# Side-chain chemistry of a nanobody against human PRELID2

The site on human PRELI domain-containing protein 2 (PRELID2) poses a problem of mixed chemistry. Its β-strands and adjoining loops place nonpolar side chains among arginines and acidic residues, so a binder has to cover greasy surface without stranding charges away from water or a partner. All structures and outcomes here are model predictions, and none is an experimental measurement.

Target sequence: MGVSVDVHQVYKYPFEQVVASFLRKYPNPMDKNVISVKIMEEKRDESTGVIYRKRIAICQNVVPEILRKSLSTLVILCWKKVSILKVPNIQLEEESWLNPRERNMAIRSHCLTWTQYASMKEESVFRESMENPNWTEFIQRGRISITGVGFLNCVLETFASTFLRQGAQKGIRIMEMLLKEQCGAPLAE

Starting nanobody (VHH): EVQLVESGGGLVQPGGSLRLSCAASGFTFSSMKMWWVRQAPGKGLEWVSEVGYSGSDTKYPDSVKGRFTISRDNAKNTLYLQMNSLRPEDTAVYYCAKETPEYMFALYEGKEPTWDERGQGTLVTVSS

Predicted starting complex, target first:
Amino acid sequence: MGVSVDVHQVYKYPFEQVVASFLRKYPNPMDKNVISVKIMEEKRDESTGVIYRKRIAICQNVVPEILRKSLSTLVILCWKKVSILKVPNIQLEEESWLNPRERNMAIRSHCLTWTQYASMKEESVFRESMENPNWTEFIQRGRISITGVGFLNCVLETFASTFLRQGAQKGIRIMEMLLKEQCGAPLAE
Amino acid sequence: EVQLVESGGGLVQPGGSLRLSCAASGFTFSSMKMWWVRQAPGKGLEWVSEVGYSGSDTKYPDSVKGRFTISRDNAKNTLYLQMNSLRPEDTAVYYCAKETPEYMFALYEGKEPTWDERGQGTLVTVSS
């Protein structure tokens, strides 16, 4: 069945500033989990100005540490019983479309690791607000579906849902910090 | 979880009017862009109106511009479509649809949007 988390945030900064801060966030020096990023493909459509990029990121696998810190004995037993969760690194594929003329950006990513057991995907959109051109709308959907570990699927999905929500909140806080640092107070304040 | 329930469809003569309603629940309605889409018999889904989350920014394709008016009441979590000067080619099942990121990816990939978060629809038949 899987779990999903939806986010809708309005950043009170213009699109160009939000995108600049987002690109600084990825890769973010404060995020020690990203080991390397390789650009696999980049295309510029001269007629529209749209910039497409595909990247592969290799990240430190923090799932073992997160599961170890869980208070749930069942989650800890999941960790001990499923050796594929113990791989040292994970691979993520990211695709992005940046449209400077229309002032939107679409980013999606999915995990290339554990595909036999899990689907982990994230889709994000930034766009100039229809309500205020000095504001930027952010819409994100994260999804996790776990299918290959039997009765433990539900336990891992419940834990993953909590992790997705916390990660989304952290991402918003980092973005607001970078925007304030780089661009000053929100425009409506 | 997300529920969208359309109502107000029916049989109407050419030149007539109908007002469709969509009751929304399971999400923060006032934070989401909304659409009306329709599916004529034997055809794919076609977008017919768009409204931003405050109700002030509306868009229409040429086929319905000037005849259809989208609106929303955020206090009642309800989306509306006022359809005037109806024509036989407006005969379709009308759906209200909630925003998802998938729409933007479909545009960039040159694919038809799936409109995954929509209700069951309400039938509008324009016939003499």
């Amino acid at each position: 069945m899987g779990v999903s988390v939806d986010v809708h945030q309005v950043y009170k900064y213009p699109f160009e500033q939000v995108v600049a801060s987002f690109l600084r966030k990825y890769p973010n020096p404060m995020d020690k989990n990203v080991i390397s990023v390789k650009i696999m493909e980049e295309k510029r459509d001269e007629s529209t100005g749209v910039i497409y990029r595909k990247r592969i990121a290799i990240c430190q696998n923090v799932v073992p540490e997160i599961l170890r810190k869980s208070l749930s004995t069942l989650v800890i037993l999941c960790w001990k019983k499923v050796s594929i969760l113990k791989v040292p690194n994970i691979q993520l594929e990211e695709e992005s479309w940046l449209n400077p003329r229309e002032r939107n950006m679409a980013i999606r990513s999915h995990c290339l690791t554990w595909t036999q057991y899990a689907s982990m995907k994230e889709e994000s959109v930034f766009r100039e607000s229809m309500e205020n051109p000095n504001w930027t709308e952010f819409i994100q959907r994260g999804r996790i579906s776990i299918t290959g570990v039997g009765f433990l699927n539900c336990v891992l999905e419940t834990f993953a849902s909590t992790f997705l929500r916390q990660g989304a909140q952290k991402g918003i806080r980092i973005m607001e910090m970078l925007l304030k640092e780089q661009c000053g107070a929100p425009l409506a304040e | 979880e997300v529920q969208l329930v359309e109502s107000g469809g029916g049989l109407v003569q050419p030149g007539g009017s109908l007002r469709l309603s969509c009751a929304a629940s399971g999400f923060t309605f006032s934070s989401m862009k909304m659409w009306w889409v329709r599916q004529a018999p034997g055809k794919g889904l076609e977008w017919v109106s768009e409204v931003g989350y405050s109700g002030s920014d509306t868009k229409y394709p040429d086929s319905v511009k000037g005849r259809f008016t989208i609106s929303r009441d955020n206090a009642k979590n309800t989306l509306y479509l006022q359809m005037n000067s109806l024509r036989p080619e407006d005969t379709a099942v009308y759906y209200c649809a909630k925003e998802t990121p998938e729409y933007m990816f479909a545009l960039y990939e040159g694919k038809e949007p799936t409109w995954d978060e929509r209700g069951q629809g309400t039938l509008v038949t324009v016939s003499s």

Numbering is sequential along each chain and follows no antibody scheme. Substitutions are always in the binder, and each mutant is compared with the baseline, the best design so far.

## 1. p.Ser31Asn + p.Met32Phe

This CDR1 pair is predicted to destabilize the complex, and the starting design remains the baseline. Asn31 keeps serine's packing and backbone hydrogen bond with target His8. Met32 also packs against that histidine, whereas Phe32 only grazes it and target Ile139. In CDR2, binder Ser54 loses its hydrogen bond to target Glu131. A rigid ring may fit less well than flexible methionine, but neither substitution is tested alone.

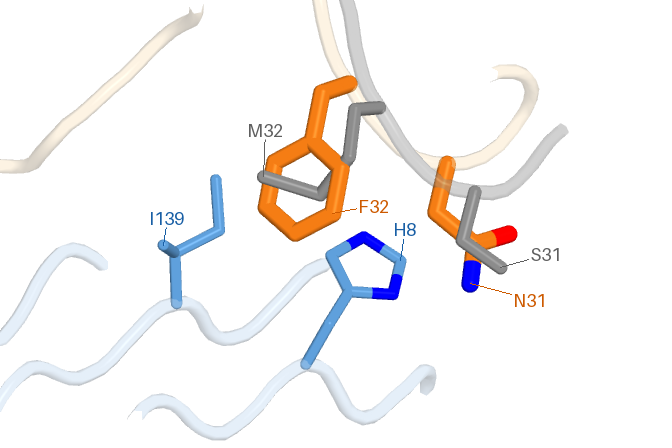
Substitutions p.Ser31Asn + p.Met32Phe near target His8 and Ile139, with old side chains in gray, new ones in orange and target residues in blue. Only one of the repeated predictions is pictured each time, with dashes for its possible hydrogen bonds; only those that persist from model to model count as bonds in the text.

## 2. p.Ser31Leu + p.Glu117Tyr

The prediction is a less stable complex, so neither substitution is kept. In the baseline, Ser31 contacts target His8, and Glu117 in CDR3 forms a salt bridge with target Arg141. Neutral tyrosine cannot supply that charge pairing, but the mutant has no reliably modelled placement, which leaves the cause open.

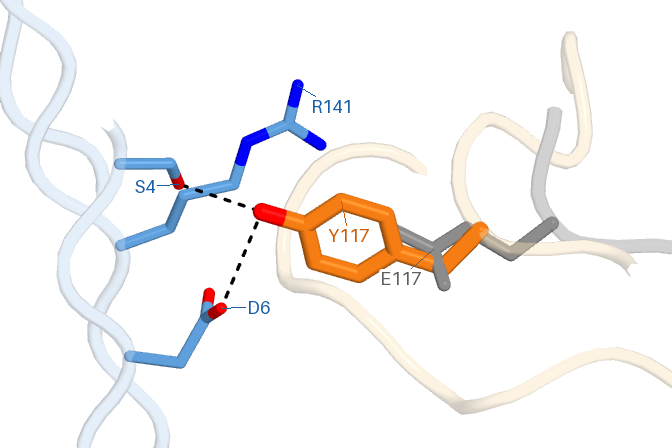
The p.Glu117Tyr substitution with target Ser4, Asp6 and Arg141.

## 3. p.Met32Ser

Serine probably destabilizes the modelled complex, and the baseline stands. Methionine's packing against target His8 dwindles to a marginal touch, although binder Tyr53 gains a backbone hydrogen bond to target Glu131. A short polar side chain may cover the histidine ring too poorly.

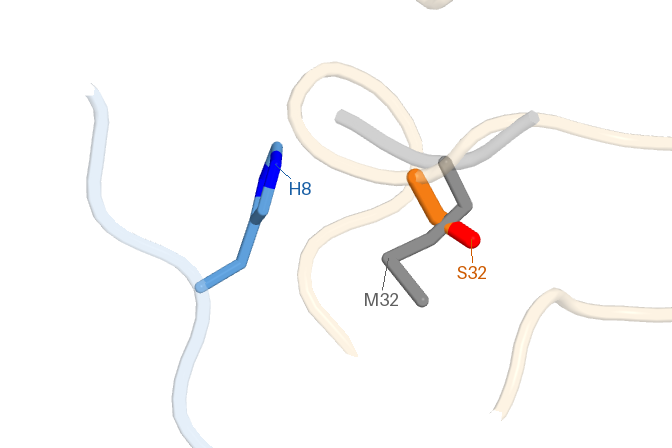
The p.Met32Ser substitution beside target His8.

## 4. p.Met32Ile + p.Gly52Ser

Together these are predicted to stabilize the complex, and the mutant becomes the baseline. Ile32 keeps the packing against target His8 and extends it to Ile139. In CDR2, where Gly52 scarcely meets target Met130 and Glu131, Ser52 rests against both and hydrogen-bonds to the glutamate. Binder Lys98 gains a hydrogen bond to target His8 as Ser31 loses its own. Both the added nonpolar contact and the new hydroxyl could help, and their shares cannot be separated.

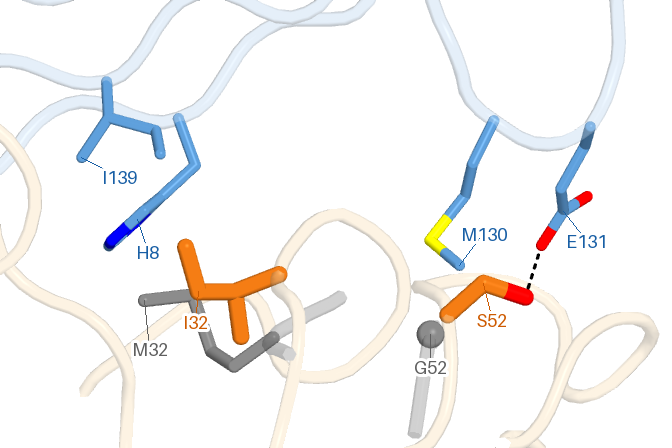
Substitutions p.Met32Ile + p.Gly52Ser with target His8, Met130, Glu131 and Ile139.

## 5. p.Ser54His

A large destabilization is predicted, and Ser54 stays. Histidine at this CDR2 position preserves serine's hydrogen bonding to target Glu131 and adds packing against it. The losses lie elsewhere: binder Ser52 stops packing against target Met130 and Glu131, and binder Ile32 against target Ile139. The larger ring may keep its own contacts at its neighbours' expense.

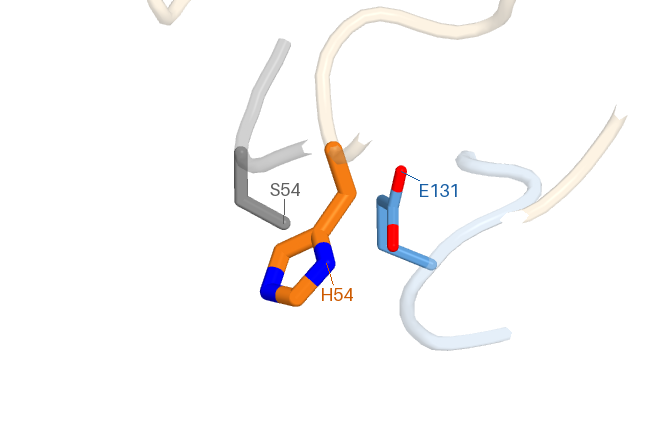
The p.Ser54His substitution next to target Glu131.

## 6. p.Met104Ile

This CDR3 substitution is predicted to destabilize the complex and is dropped. Binder Met104 lies against target Asn104 and Val125, while isoleucine retains only the valine. Binder Ser52 and Asp57 also lose their packing with target Met130, though new contacts appear near the binder's N-terminus. The shorter, β-branched side chain seems to lack the reach for this surface.

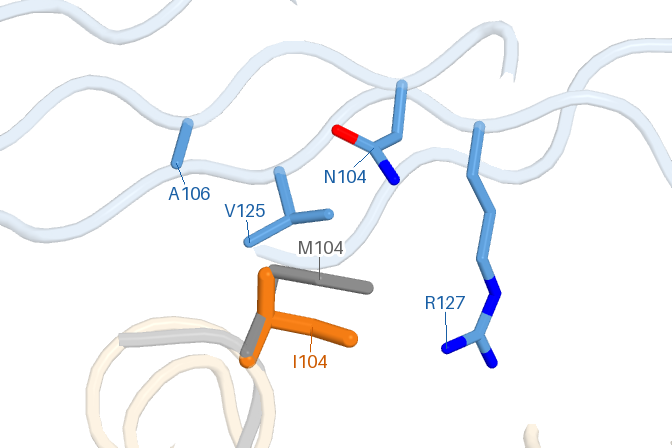
The p.Met104Ile substitution with target Asn104, Ala106, Val125 and Arg127.

## 7. p.Met104Trp

Tryptophan at the same position stabilizes the predicted complex and enters the baseline. It holds methionine's contacts with target Asn104 and Val125 and also reaches Arg127. A broad indole can cover nonpolar surface and lie favorably against arginine, which plausibly explains the gain. Elsewhere, binder Glu50 now packs against target Met130 and Ser31 recovers its backbone hydrogen bond to target His8. Binder Ile32 loses its packing with target Ile139, and Ser56 its hydrogen bond to target Glu131.

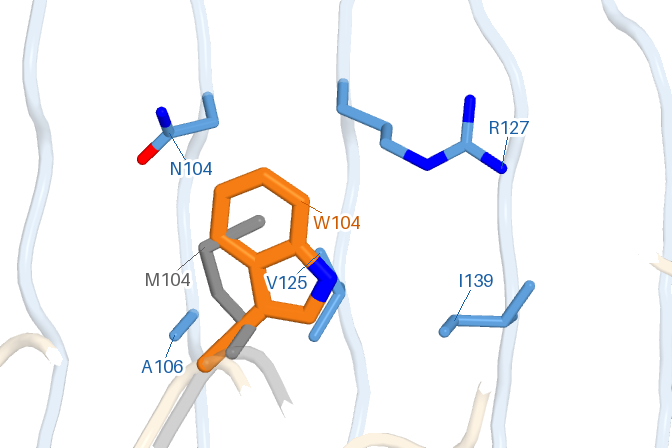
The p.Met104Trp substitution among target Asn104, Ala106, Val125, Arg127 and Ile139.

## 8. p.Glu50Ile + p.Gly55Asn

These CDR2 substitutions are predicted to destabilize the complex strongly, leaving the baseline as it is. Glu50 packs against target Met130, but Ile50 hardly reaches it despite being more hydrophobic. Gly55 brushes target Glu131, and Asn55 finds no lasting partner. Binder Ser31 and Ile32 also lose their hold on target His8, which binder Tyr53 now contacts. This suggests a shift in how the loops sit, for which either substitution could be responsible.

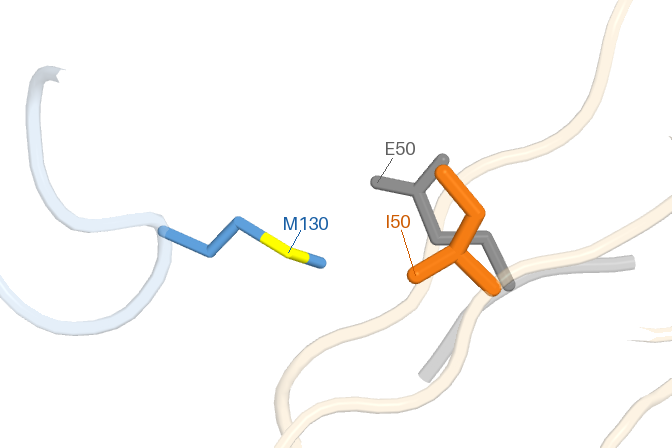
The p.Glu50Ile substitution beside target Met130.

## 9. p.Phe105Trp

The computed complex is far less stable, so Phe105 is retained. This CDR3 phenyl ring nestles among target Trp97, Ala106, Ile107, Arg108 and Glu123. With tryptophan, the binder's position is too uncertain for contacts to be assigned. One reading is that the space suits a single ring and cannot take an indole.

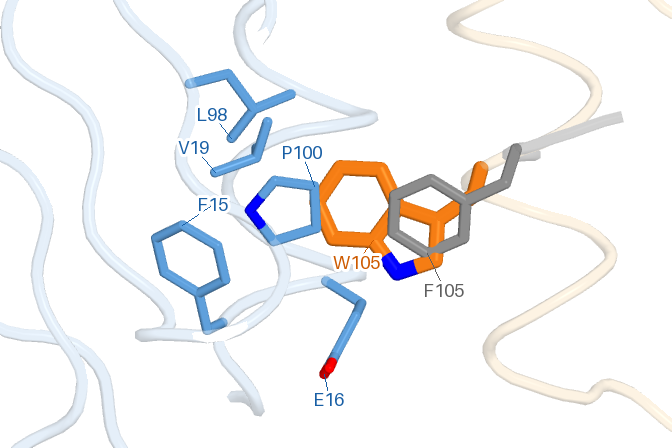
The p.Phe105Trp substitution, with the old binder laid onto the new pose, near target Phe15, Glu16, Val19, Leu98 and Pro100.

## 10. p.Val51Met + p.Pro101Ile

Severe destabilization is predicted for this pair, and neither is carried forward. In the baseline, Val51 in CDR2 has no consistent target contact, while Pro101 in CDR3 sits against the target strands at Glu123 and Ile139 to Arg141. The mutant yields no dependable binding geometry. Losing proline's backbone constraint could disturb CDR3, although methionine might also upset CDR2.

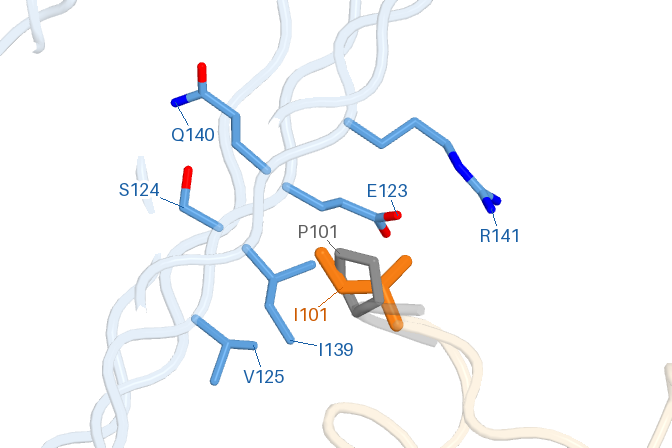
The p.Pro101Ile substitution with target Glu123 to Val125 and Ile139 to Arg141.

## 11. p.Val51Ile + p.Asp57Ser

This mutant is predicted to stabilize the complex and takes over as the baseline. Ile51 just reaches target Met130, where valine has no steady contact, and Ser57 packs against that methionine as aspartate does. Binder Ser56 regains its hydrogen bond to target Glu131. Removing a negative charge near the glutamate may help, as may subtle repacking within CDR2, but the gain belongs to the pair.

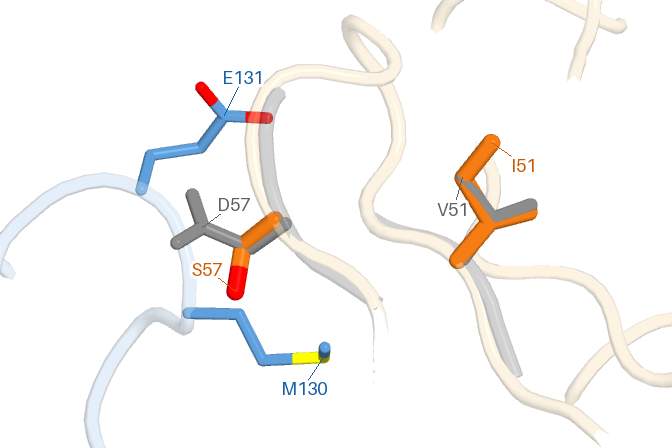
Substitutions p.Val51Ile + p.Asp57Ser with target Met130 and Glu131.

## 12. p.Ser57Phe + p.Glu99Met

The combination greatly destabilizes the modelled complex and is set aside. In the baseline, Ser57 meets target Met130, and Glu99 in CDR3 forms a salt bridge with target Arg127 while packing against Ile139. The mutant cannot be placed with confidence. Methionine removes the arginine's charge partner and phenylalanine may crowd the target loop, so either could account for the loss.

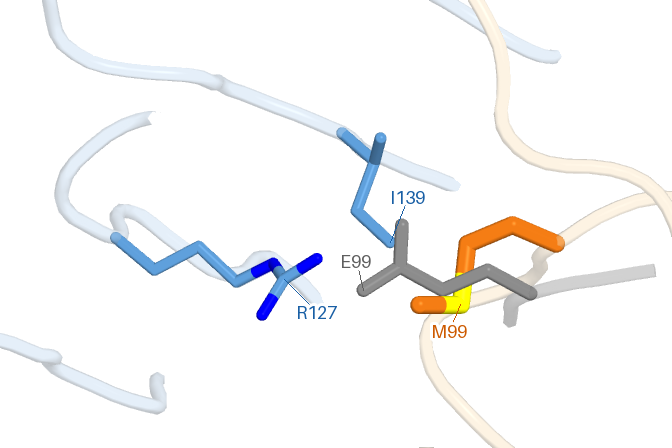
The p.Glu99Met substitution near target Arg127 and Ile139.

## 13. p.Trp104Leu

Leucine is predicted to destabilize the complex by a wide margin, and the baseline keeps Trp104. Leu104 contacts target Asn104, Ala106 and Val125 but misses Arg127. Binder Lys33 also loses its packing with target Arg127 and Met130. As with methionine and isoleucine here, hydrophobicity alone appears not to replace the indole's reach to the arginine.

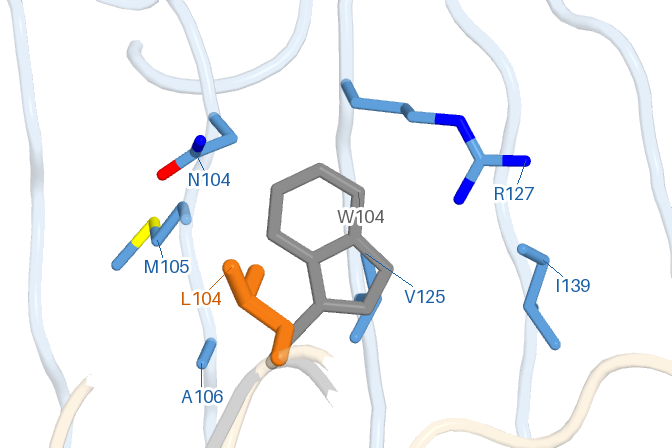
The p.Trp104Leu substitution with target Asn104, Ala106, Val125 and Arg127.

## 14. p.Tyr108Ile + p.Glu117Gln

Predicted stability is essentially unchanged, and the baseline is not replaced. Binder Tyr108 covers target Val50, Trp97, Asn99 and Ala106 and hydrogen-bonds to Asn99 and Asn104, whereas Ile108 keeps only Trp97. Gln117 gives up the salt bridge to target Arg141 but also removes a like charge near target Asp6, and binder Thr100 gains a hydrogen bond to that arginine. These effects may offset one another, though the contacts do not fully explain why losing the tyrosine is tolerated.

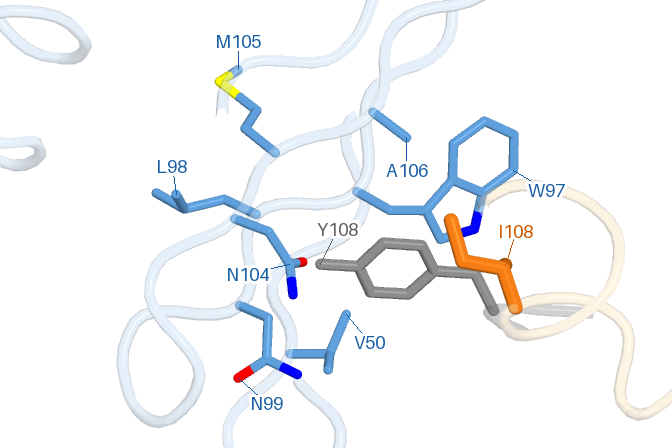
The p.Tyr108Ile substitution with target Val50, Trp97, Asn99, Asn104 and Ala106.

## The resulting design and what the site favors

Mutant 11 ranks best in the series, with a complex predicted to be far more stable than that of the starting nanobody. It carries p.Met32Ile + p.Val51Ile + p.Gly52Ser + p.Asp57Ser + p.Met104Trp, and its interface is modelled with confidence.

Final sequence: EVQLVESGGGLVQPGGSLRLSCAASGFTFSSIKMWWVRQAPGKGLEWVSEISYSGSSTKYPDSVKGRFTISRDNAKNTLYLQMNSLRPEDTAVYYCAKETPEYWFALYEGKEPTWDERGQGTLVTVSS

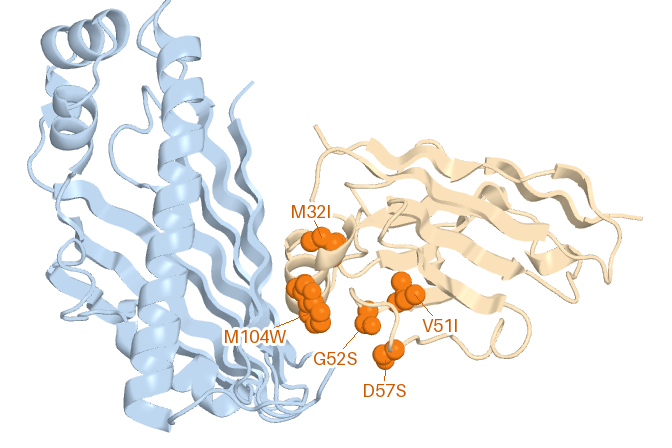
The whole final complex, with the target in pale blue, the binder in pale orange and side chains that differ from the start as orange spheres.

On the target's strands, the predictions favor a CDR3 with closely matched rings: tryptophan at binder position 104, spanning target Val125 and Arg127, and phenylalanine at 105, beside target Trp97. Binder Pro101 adds packing, while Glu99, Glu109 and Glu117 pair with target Arg127, Arg108 and Arg141, respectively. None of these four is tested alone, and binder Tyr108 and Glu117 can be replaced together with little predicted change.

At the target's Met130 and Glu131 loop, the favored CDR2 offers small polar side chains, with serines at 52, 54, 56 and 57, alongside Glu50 and Ile51. In CDR1, Ser31 holds target His8, while the support for Ile32 comes only from a paired substitution.

The predictions disfavor aliphatic replacements for binder Trp104, a larger ring at 105, histidine at 54 and probably serine at 32. Paired changes that remove binder Glu50, Glu99 or Pro101 also fare badly, so keeping those residues is the safer choice.